# Nanobody variants against a response regulator receiver protein

The target is a response regulator receiver protein from Pseudomonadota.

Target sequence: MMSKQVLYVEDNEDNVYMLSRRLKRKGWEVDVAFTGEDGVKMASDKAYDLILMDLSLPGIDGWQATQILRDKGVATPIIALSAHAMQEHIDQAISAGANDFDSKPVDFTRLLEKMSKLGE

Starting nanobody, numbered sequentially: DVQLVESGGGLVQPGGSLRLSCAASGFTLSDYTMGWFRQAPGKEREFIGSIIWSDGLTFYAVSEKGRFTISRDNSKNTLYLQMNSLRPEDTAVYYCAARKFTGRPLLKYWGQGTLVTVSS

Predicted complex (target, then binder):
């Protein structure tokens, strides 16, 4: 069984450090992109099992990054992450091509459950 | 060391065009994503668009409606912003920025800015 590989797109260094450590302890290989642009390029150049896409990113935002990936034919499952859990923001993320949504601050148990389900 | 210098700003009439340049020195730009931002008086800095230097892939803010084009000249280490159909609301100080594509965002560099004034 090959290691599960996730791309985590997030600009906040503390969030990156905290979540990446926890995911690695659970057997995920974690690559990090600190902007939407980097995330688009990395996900286009390498096949990941899953993408965690923070929606509030510098430069292009996560909604735009998600849409660009889908326009480029990248089918990798995407979980959108946002502090803005209003239904409008959820609907916008799904419309852009995300497969699921989770709120920040991250509930690790809930997130890991979603990741396991989509990253099969 | 690392330096970004914008030029090409000035006074232009509504409907006019202007090309901004950002000359980079002290960089191996193939490792960088470069971008254009602007800041109108009393407003927060606004993302316009970006380019991954190594392959020329460009990104634009969702609010951008196709009036602006980003390009680069690798031989001159220069980033460009072509602005067409200018409007008074485009009046702002325009900044270029560079950050390392695979590095942490803490190493982001900014130019000093160039003023664009669209009359009336």
């Amino acid at each position: 069984m090959m290691s599960k590989q996730v791309l985590y797109v997030e600009d906040n260094e503390d969030n990156v450090y905290m979540l990446s450590r926890r995911l690695k302890r659970k057997g995920w290989e974690v690559d990090v992109a600190f902007t939407g642009e980097d995330g688009v390029k990395m996900a286009s150049d390498k096949a990941y099992d899953l993408i965690l896409m923070d929606l509030s990113l510098p430069g292009i935002d996560g909604w735009q990054a998600t849409q660009i990936l889908r326009d480029k034919g990248v089918a990798t499952p995407i979980i959108a992450l946002s502090a803005h859990a209003m239904q409008e923001h959820i609907d916008q993320a799904i419309s852009a091509g995300a497969n699921d949504f989770d709120s920040k601050p991250v509930d690790f148990t809930r997130l890991l459950e979603k990741m396991s389900k989509l990253g099969e | 060391d690392v330096q970004l210098v914008e030029s090409g700003g000035g006074l232009v009439q509504p409907g006019g065009s202007l090309r901004l340049s950002c000359a980079a020195s002290g960089f191996t730009l193939s490792d960088y994503t470069m971008g254009w931002f602007r800041q109108a008086p009393g407003k927060e800095r606004e993302f316009i668009g970006s380019i991954i230097w190594s392959d020329g892939l460009t990104f634009y803010a969702v609010s951008e409606k196709g009036r602006f084009t980003i390009s680069r000249d690798n031989s001159k280490n220069t980033l460009y912003l072509q602005m067409n159909s200018l409007r008074p609301e485009d009046t702002a100080v325009y900044y270029c920025a560079a950050r390392k594509f695979t590095g942490r965002p803490l190493l982001k560099y900014w130019g000093q800015g160039t003023l664009v004034t669209v009359s009336s």

All structures and binding effects here are computed predictions, not measurements.

## Trial 1: Ser50Asp

Per the model, Ser50Asp in the binder's CDR2 probably impairs recognition of the target relative to the starting design. Ser50 rests against target Glu37 and hydrogen-bonds to it. The variant has no reliable pose, but aspartate would plausibly replace that bond with repulsion between two negative charges.

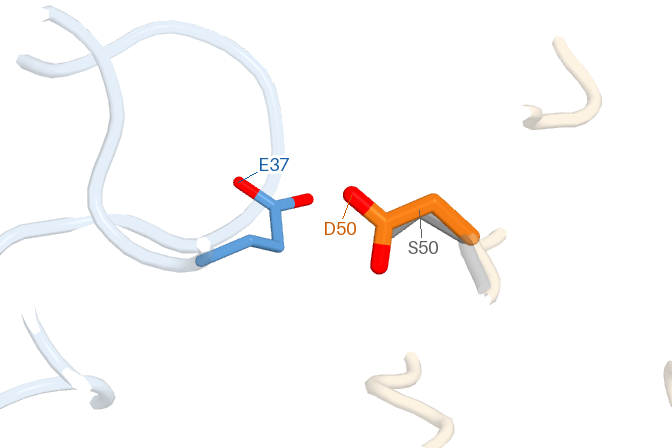
Ser50Asp laid onto the earlier design's pose, with the old side chain in gray, the new one in orange and target Glu37 in blue. These views use one predicted model apiece and draw its polar contacts as dashes; the discussion ignores those that don't recur across predictions.

## Trial 2: Ser50His

Introduce Ser50His and the result is a decline in predicted binding. The model cannot place this variant with confidence. Histidine can donate a hydrogen bond, but its ring may be too large for the space serine occupies beside target Glu37.

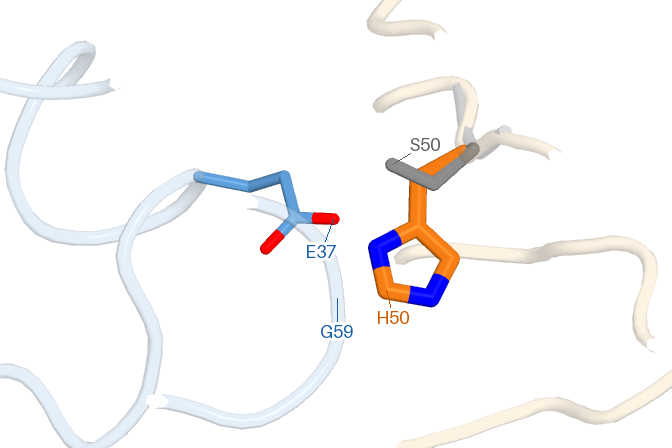
Ser50His laid onto the earlier design's pose, with target Glu37 and Gly59.

## Trial 3: Thr33Arg

When Thr33Arg is introduced into CDR1 of the starting design, modelled binding is weakened. Thr33 only grazes target Asp38, and the variant's pose is uncertain. A positive charge might seem to suit this acidic patch, but there may be no room for so long a side chain.

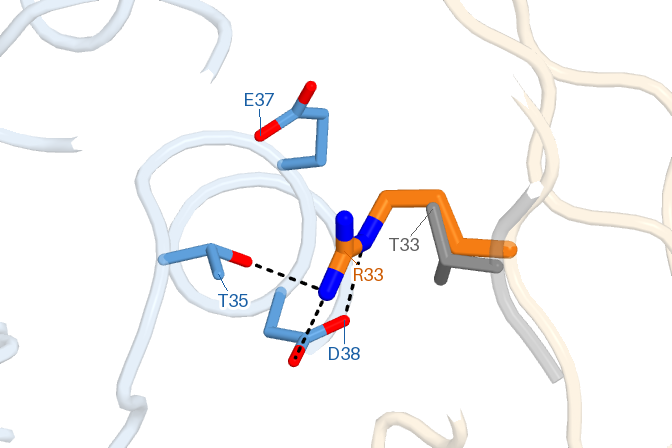
Thr33Arg with target Thr35, Glu37 and Asp38.

## Trial 4: Thr102Gly

With Thr102Gly in the binder's CDR3, predicted affinity is greatly increased over the starting design. Thr102 has no steady contact with the target, whereas Gly102 hydrogen-bonds through its backbone to target Asp38. Glycine allows backbone angles that threonine disfavors, which may let the loop settle against the target's helix. Binder Ser50 loses its packing against target Glu37 but keeps the hydrogen bond. The change is carried forward.

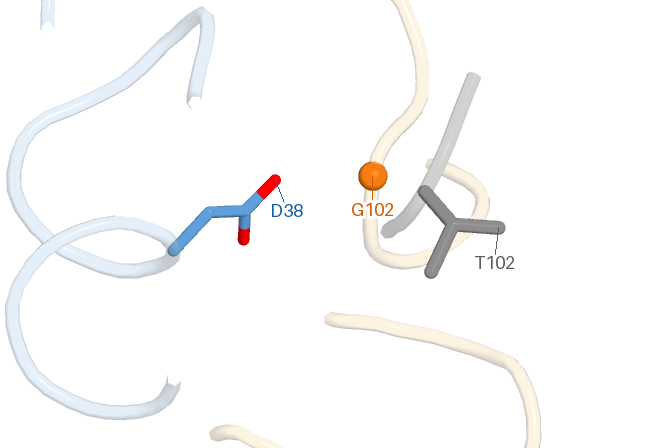
Thr102Gly with target Asp38.

## Trial 5: Phe59Trp

The change is Phe59Trp, in CDR2, and computed affinity is much worse than for the best design so far. Phe59 lies against target Glu37, Val40, Ile60 and Ile68, a largely hydrophobic patch. No dependable pose emerges with tryptophan, whose double ring probably overfills a site that suits a single one.

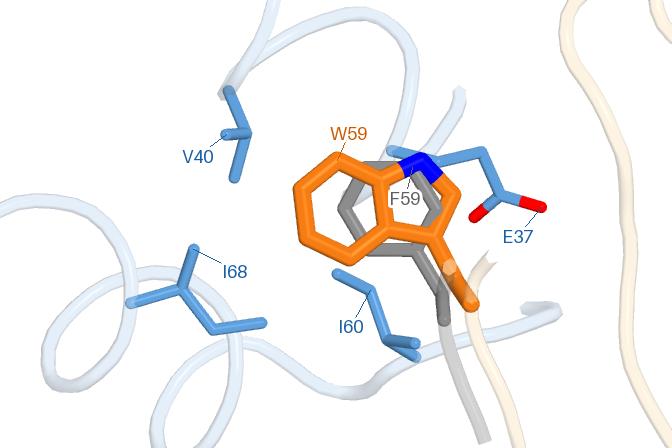
Phe59Trp with target Glu37, Val40, Ile60 and Ile68.

## Trial 6: Arg99Lys

For the Arg99Lys variant, expected affinity stays about level with the best design so far. At this CDR3 position, both side chains form a salt bridge with target Asp38, which suggests that the positive charge matters more than the group carrying it. Arg99 is retained.

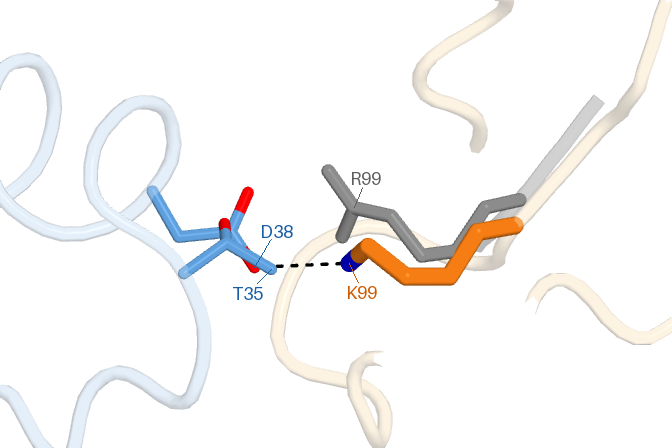
Arg99Lys with target Thr35 and Asp38.

## Trial 7: Asp55Glu

The model indicates that Asp55Glu, in CDR2, probably impairs recognition of the target. Asp55 forms a salt bridge with target Lys41. Glutamate keeps it and adds packing against the lysine, so the contacts do not explain the decline. The longer, more flexible side chain may cost more to hold in place.

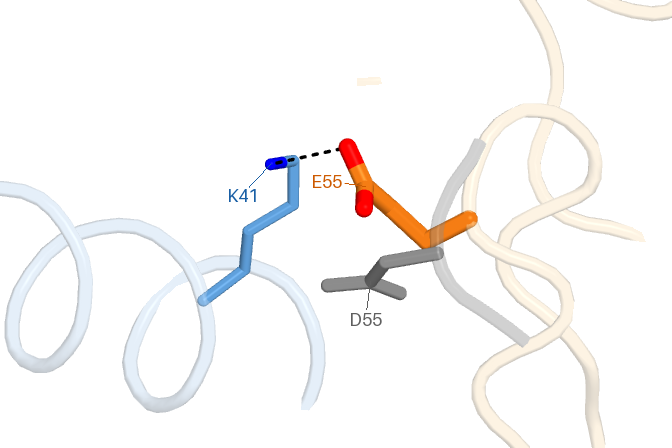
Asp55Glu with target Lys41.

## Trial 8: Ser50Tyr

Introducing Ser50Tyr brings a steep decline in predicted binding. Serine's hydroxyl bonds to target Glu37, while the tyrosine variant finds no convincing pose. Tyrosine also has a hydroxyl, but carries it at the far end of a bulky ring. Together with aspartate and histidine, it points to a tight space at position 50.

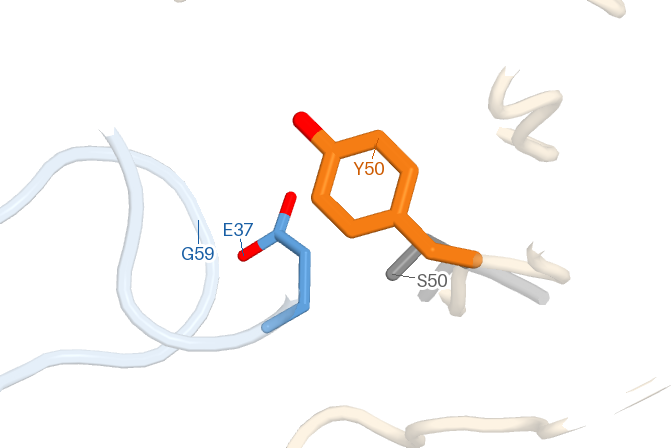
Ser50Tyr with target Glu37 and Gly59.

## Trial 9: Leu107Tyr

When Leu107Tyr is introduced into the best design so far, modelled binding is improved. Neither residue makes lasting contact with the target from this CDR3 position, so the contacts offer no explanation. Tyrosine might help support the loop in its binding shape. The change is carried forward alongside Thr102Gly.

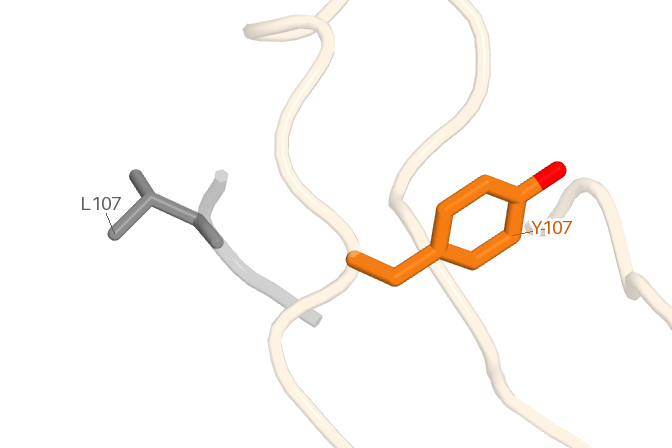
Leu107Tyr, with the old binder laid onto the new pose and no target residue close enough to draw.

## Trial 10: Phe101Asp

With Phe101Asp in CDR3, computed affinity is sharply decreased relative to the best design so far. Phe101 lies against target Asp38 and Lys41. Aspartate gives up that packing and puts a negative charge near Asp38, where it is probably repelled.

Packing is also lost between binder Asp55 and target Lys41, and between binder Pro105 and target Phe34. Binder Arg99 gains a hydrogen bond to target Thr35 and a salt bridge with target Glu37, but these evidently do not compensate.

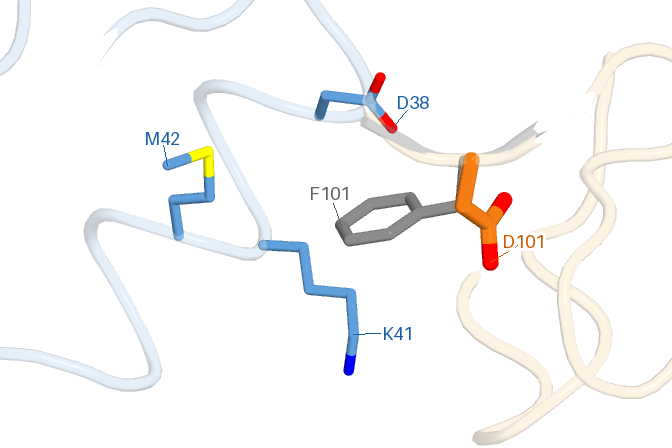
Phe101Asp with target Asp38, Lys41 and Met42.

## Trial 11: Arg104Asn

The change is Arg104Asn, in CDR3, and predicted affinity worsens. In the best design so far, Arg104 rests against target Glu13 and forms a salt bridge with it. Asparagine makes only a hydrogen bond to Glu13, and a short, neutral amide likely cannot replace arginine's charge and reach.

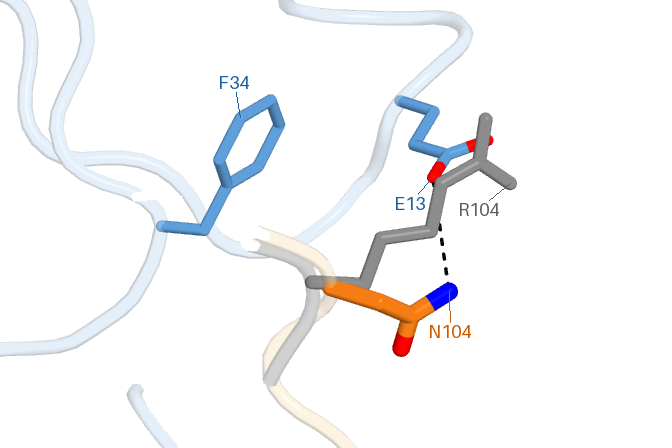
Arg104Asn with target Glu13 and Phe34.

## Trial 12: Thr33Asn

For the Thr33Asn variant, expected affinity falls far below that of the best design so far. Where threonine only brushes target Asp38, asparagine hydrogen-bonds to it. Binder Arg99 gains a hydrogen bond to target Thr35 and binder Phe101 reaches target Met42, while binder Asp55 loses its packing against target Lys41.

These shifts, mostly gains, do not account for so large a fall. One possibility is that position 33 needs threonine's compact, beta-branched shape, which both asparagine and arginine lack.

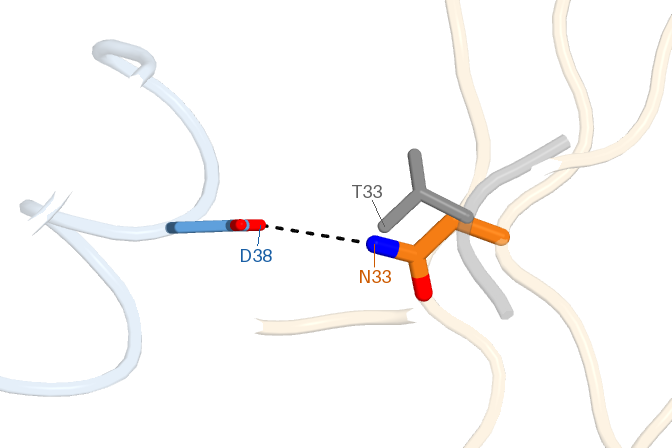
Thr33Asn with target Asp38.

## Trial 13: Gly103Arg

Per the model, Gly103Arg in CDR3 probably impairs recognition severely. Both residues make only glancing contact with target Phe34 and Asp38, though binder Asp55 loses its packing against target Lys41. That explains little of the effect. The loop may depend on glycine's flexibility or small size here.

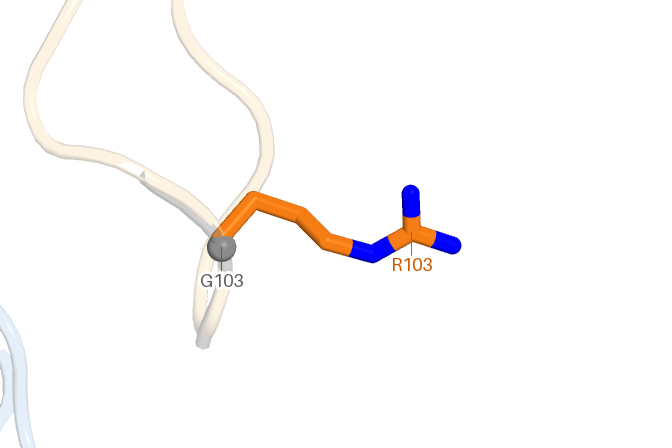
Gly103Arg, with no target residue close enough to draw.

## Trial 14: Asp55Tyr

Introduce Asp55Tyr and the result is a large decline in modelled binding. Asp55 both touches target Lys41 and pairs with its charge, whereas the variant cannot be placed reliably. Tyrosine is neutral and bulky. Taken with the glutamate result, this suggests that both negative charge and short length matter.

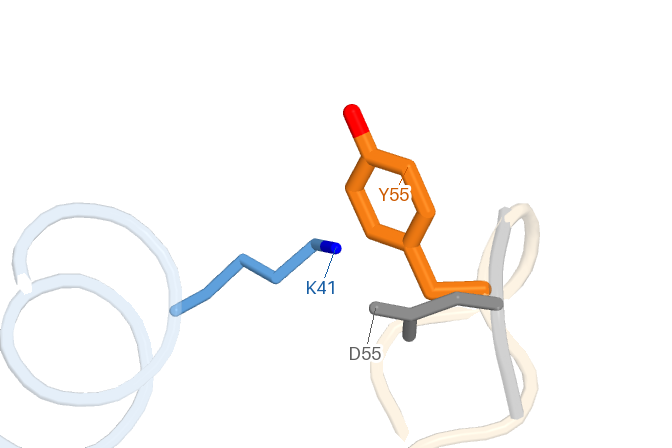
Asp55Tyr with target Lys41.

## Trial 15: Thr33Val

When Thr33Val is introduced into the best design so far, predicted binding is improved. Valine, like threonine, only skims target Asp38, and binder Arg99 gains a hydrogen bond to target Thr35. That bond also appears with Thr33Asn, so it cannot be the whole explanation.

Valine keeps threonine's branched shape and swaps its hydroxyl for a methyl group, which may seat the neighboring binder residues better. The change is carried forward.

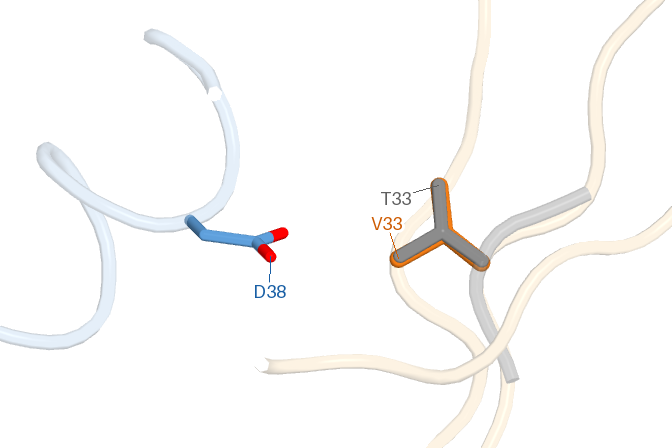
Thr33Val with target Asp38.

## Trial 16: Phe101Arg

With Phe101Arg on the binder, computed affinity is greatly decreased relative to the best design so far. The ring that lies against target Asp38 and Lys41 is gone, and no trustworthy pose remains. Arginine could pair with Asp38 but might be repelled by Lys41. Since either charge fares poorly here, the site seems to prefer an uncharged packing surface.

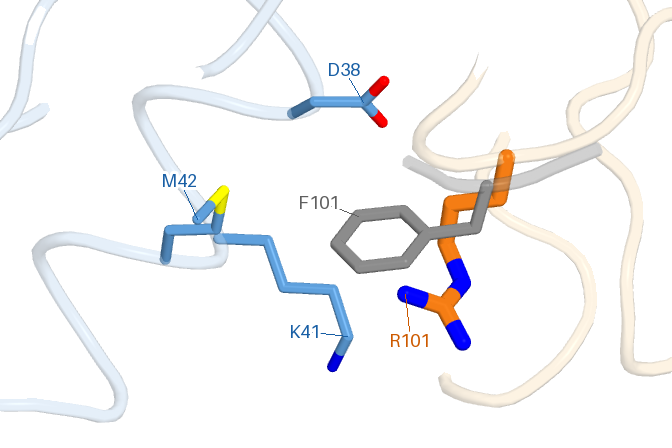
Phe101Arg with target Asp38, Lys41 and Met42.

## Thr33Val, Thr102Gly and Leu107Tyr together

The best design overall carries these three changes. It is predicted to bind far better than the starting design, and its interface is modelled with confidence.

Final sequence: DVQLVESGGGLVQPGGSLRLSCAASGFTLSDYVMGWFRQAPGKEREFIGSIIWSDGLTFYAVSEKGRFTISRDNSKNTLYLQMNSLRPEDTAVYYCAARKFGGRPLYKYWGQGTLVTVSS

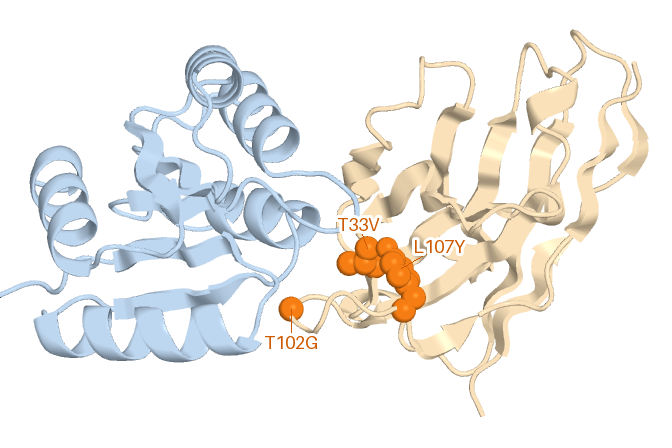
The whole final complex, with the target in pale blue, the binder in pale orange and the side chains that differ from the start as orange spheres.

## What the predictions favor against this target

The modelled interface centers on the target helix bearing Glu37, Asp38 and Lys41. In the binder's CDR2, the predictions favor a small hydroxyl side chain at 50 for target Glu37, a short acidic one at 55 for target Lys41, and phenylalanine at 59 for the patch around target Val40, Ile60 and Ile68. Binder Ile52 and framework residues Phe47, Tyr60 and Val62 also make contact, but no trial varies them.

In CDR3, they favor a positive charge at 99, phenylalanine at 101 and glycine at 102, all meeting target Asp38, along with glycine at 103 and arginine at 104, which pairs with target Glu13. Valine at binder position 33 and tyrosine at 107 are favored despite little or no direct contact.

The predictions argue against larger side chains at binder positions 50, 55 and 59, either charge at 101, arginine at 103, asparagine at 104, and losing the compact branched shape at 33. An added contact alone does not ensure better predicted binding.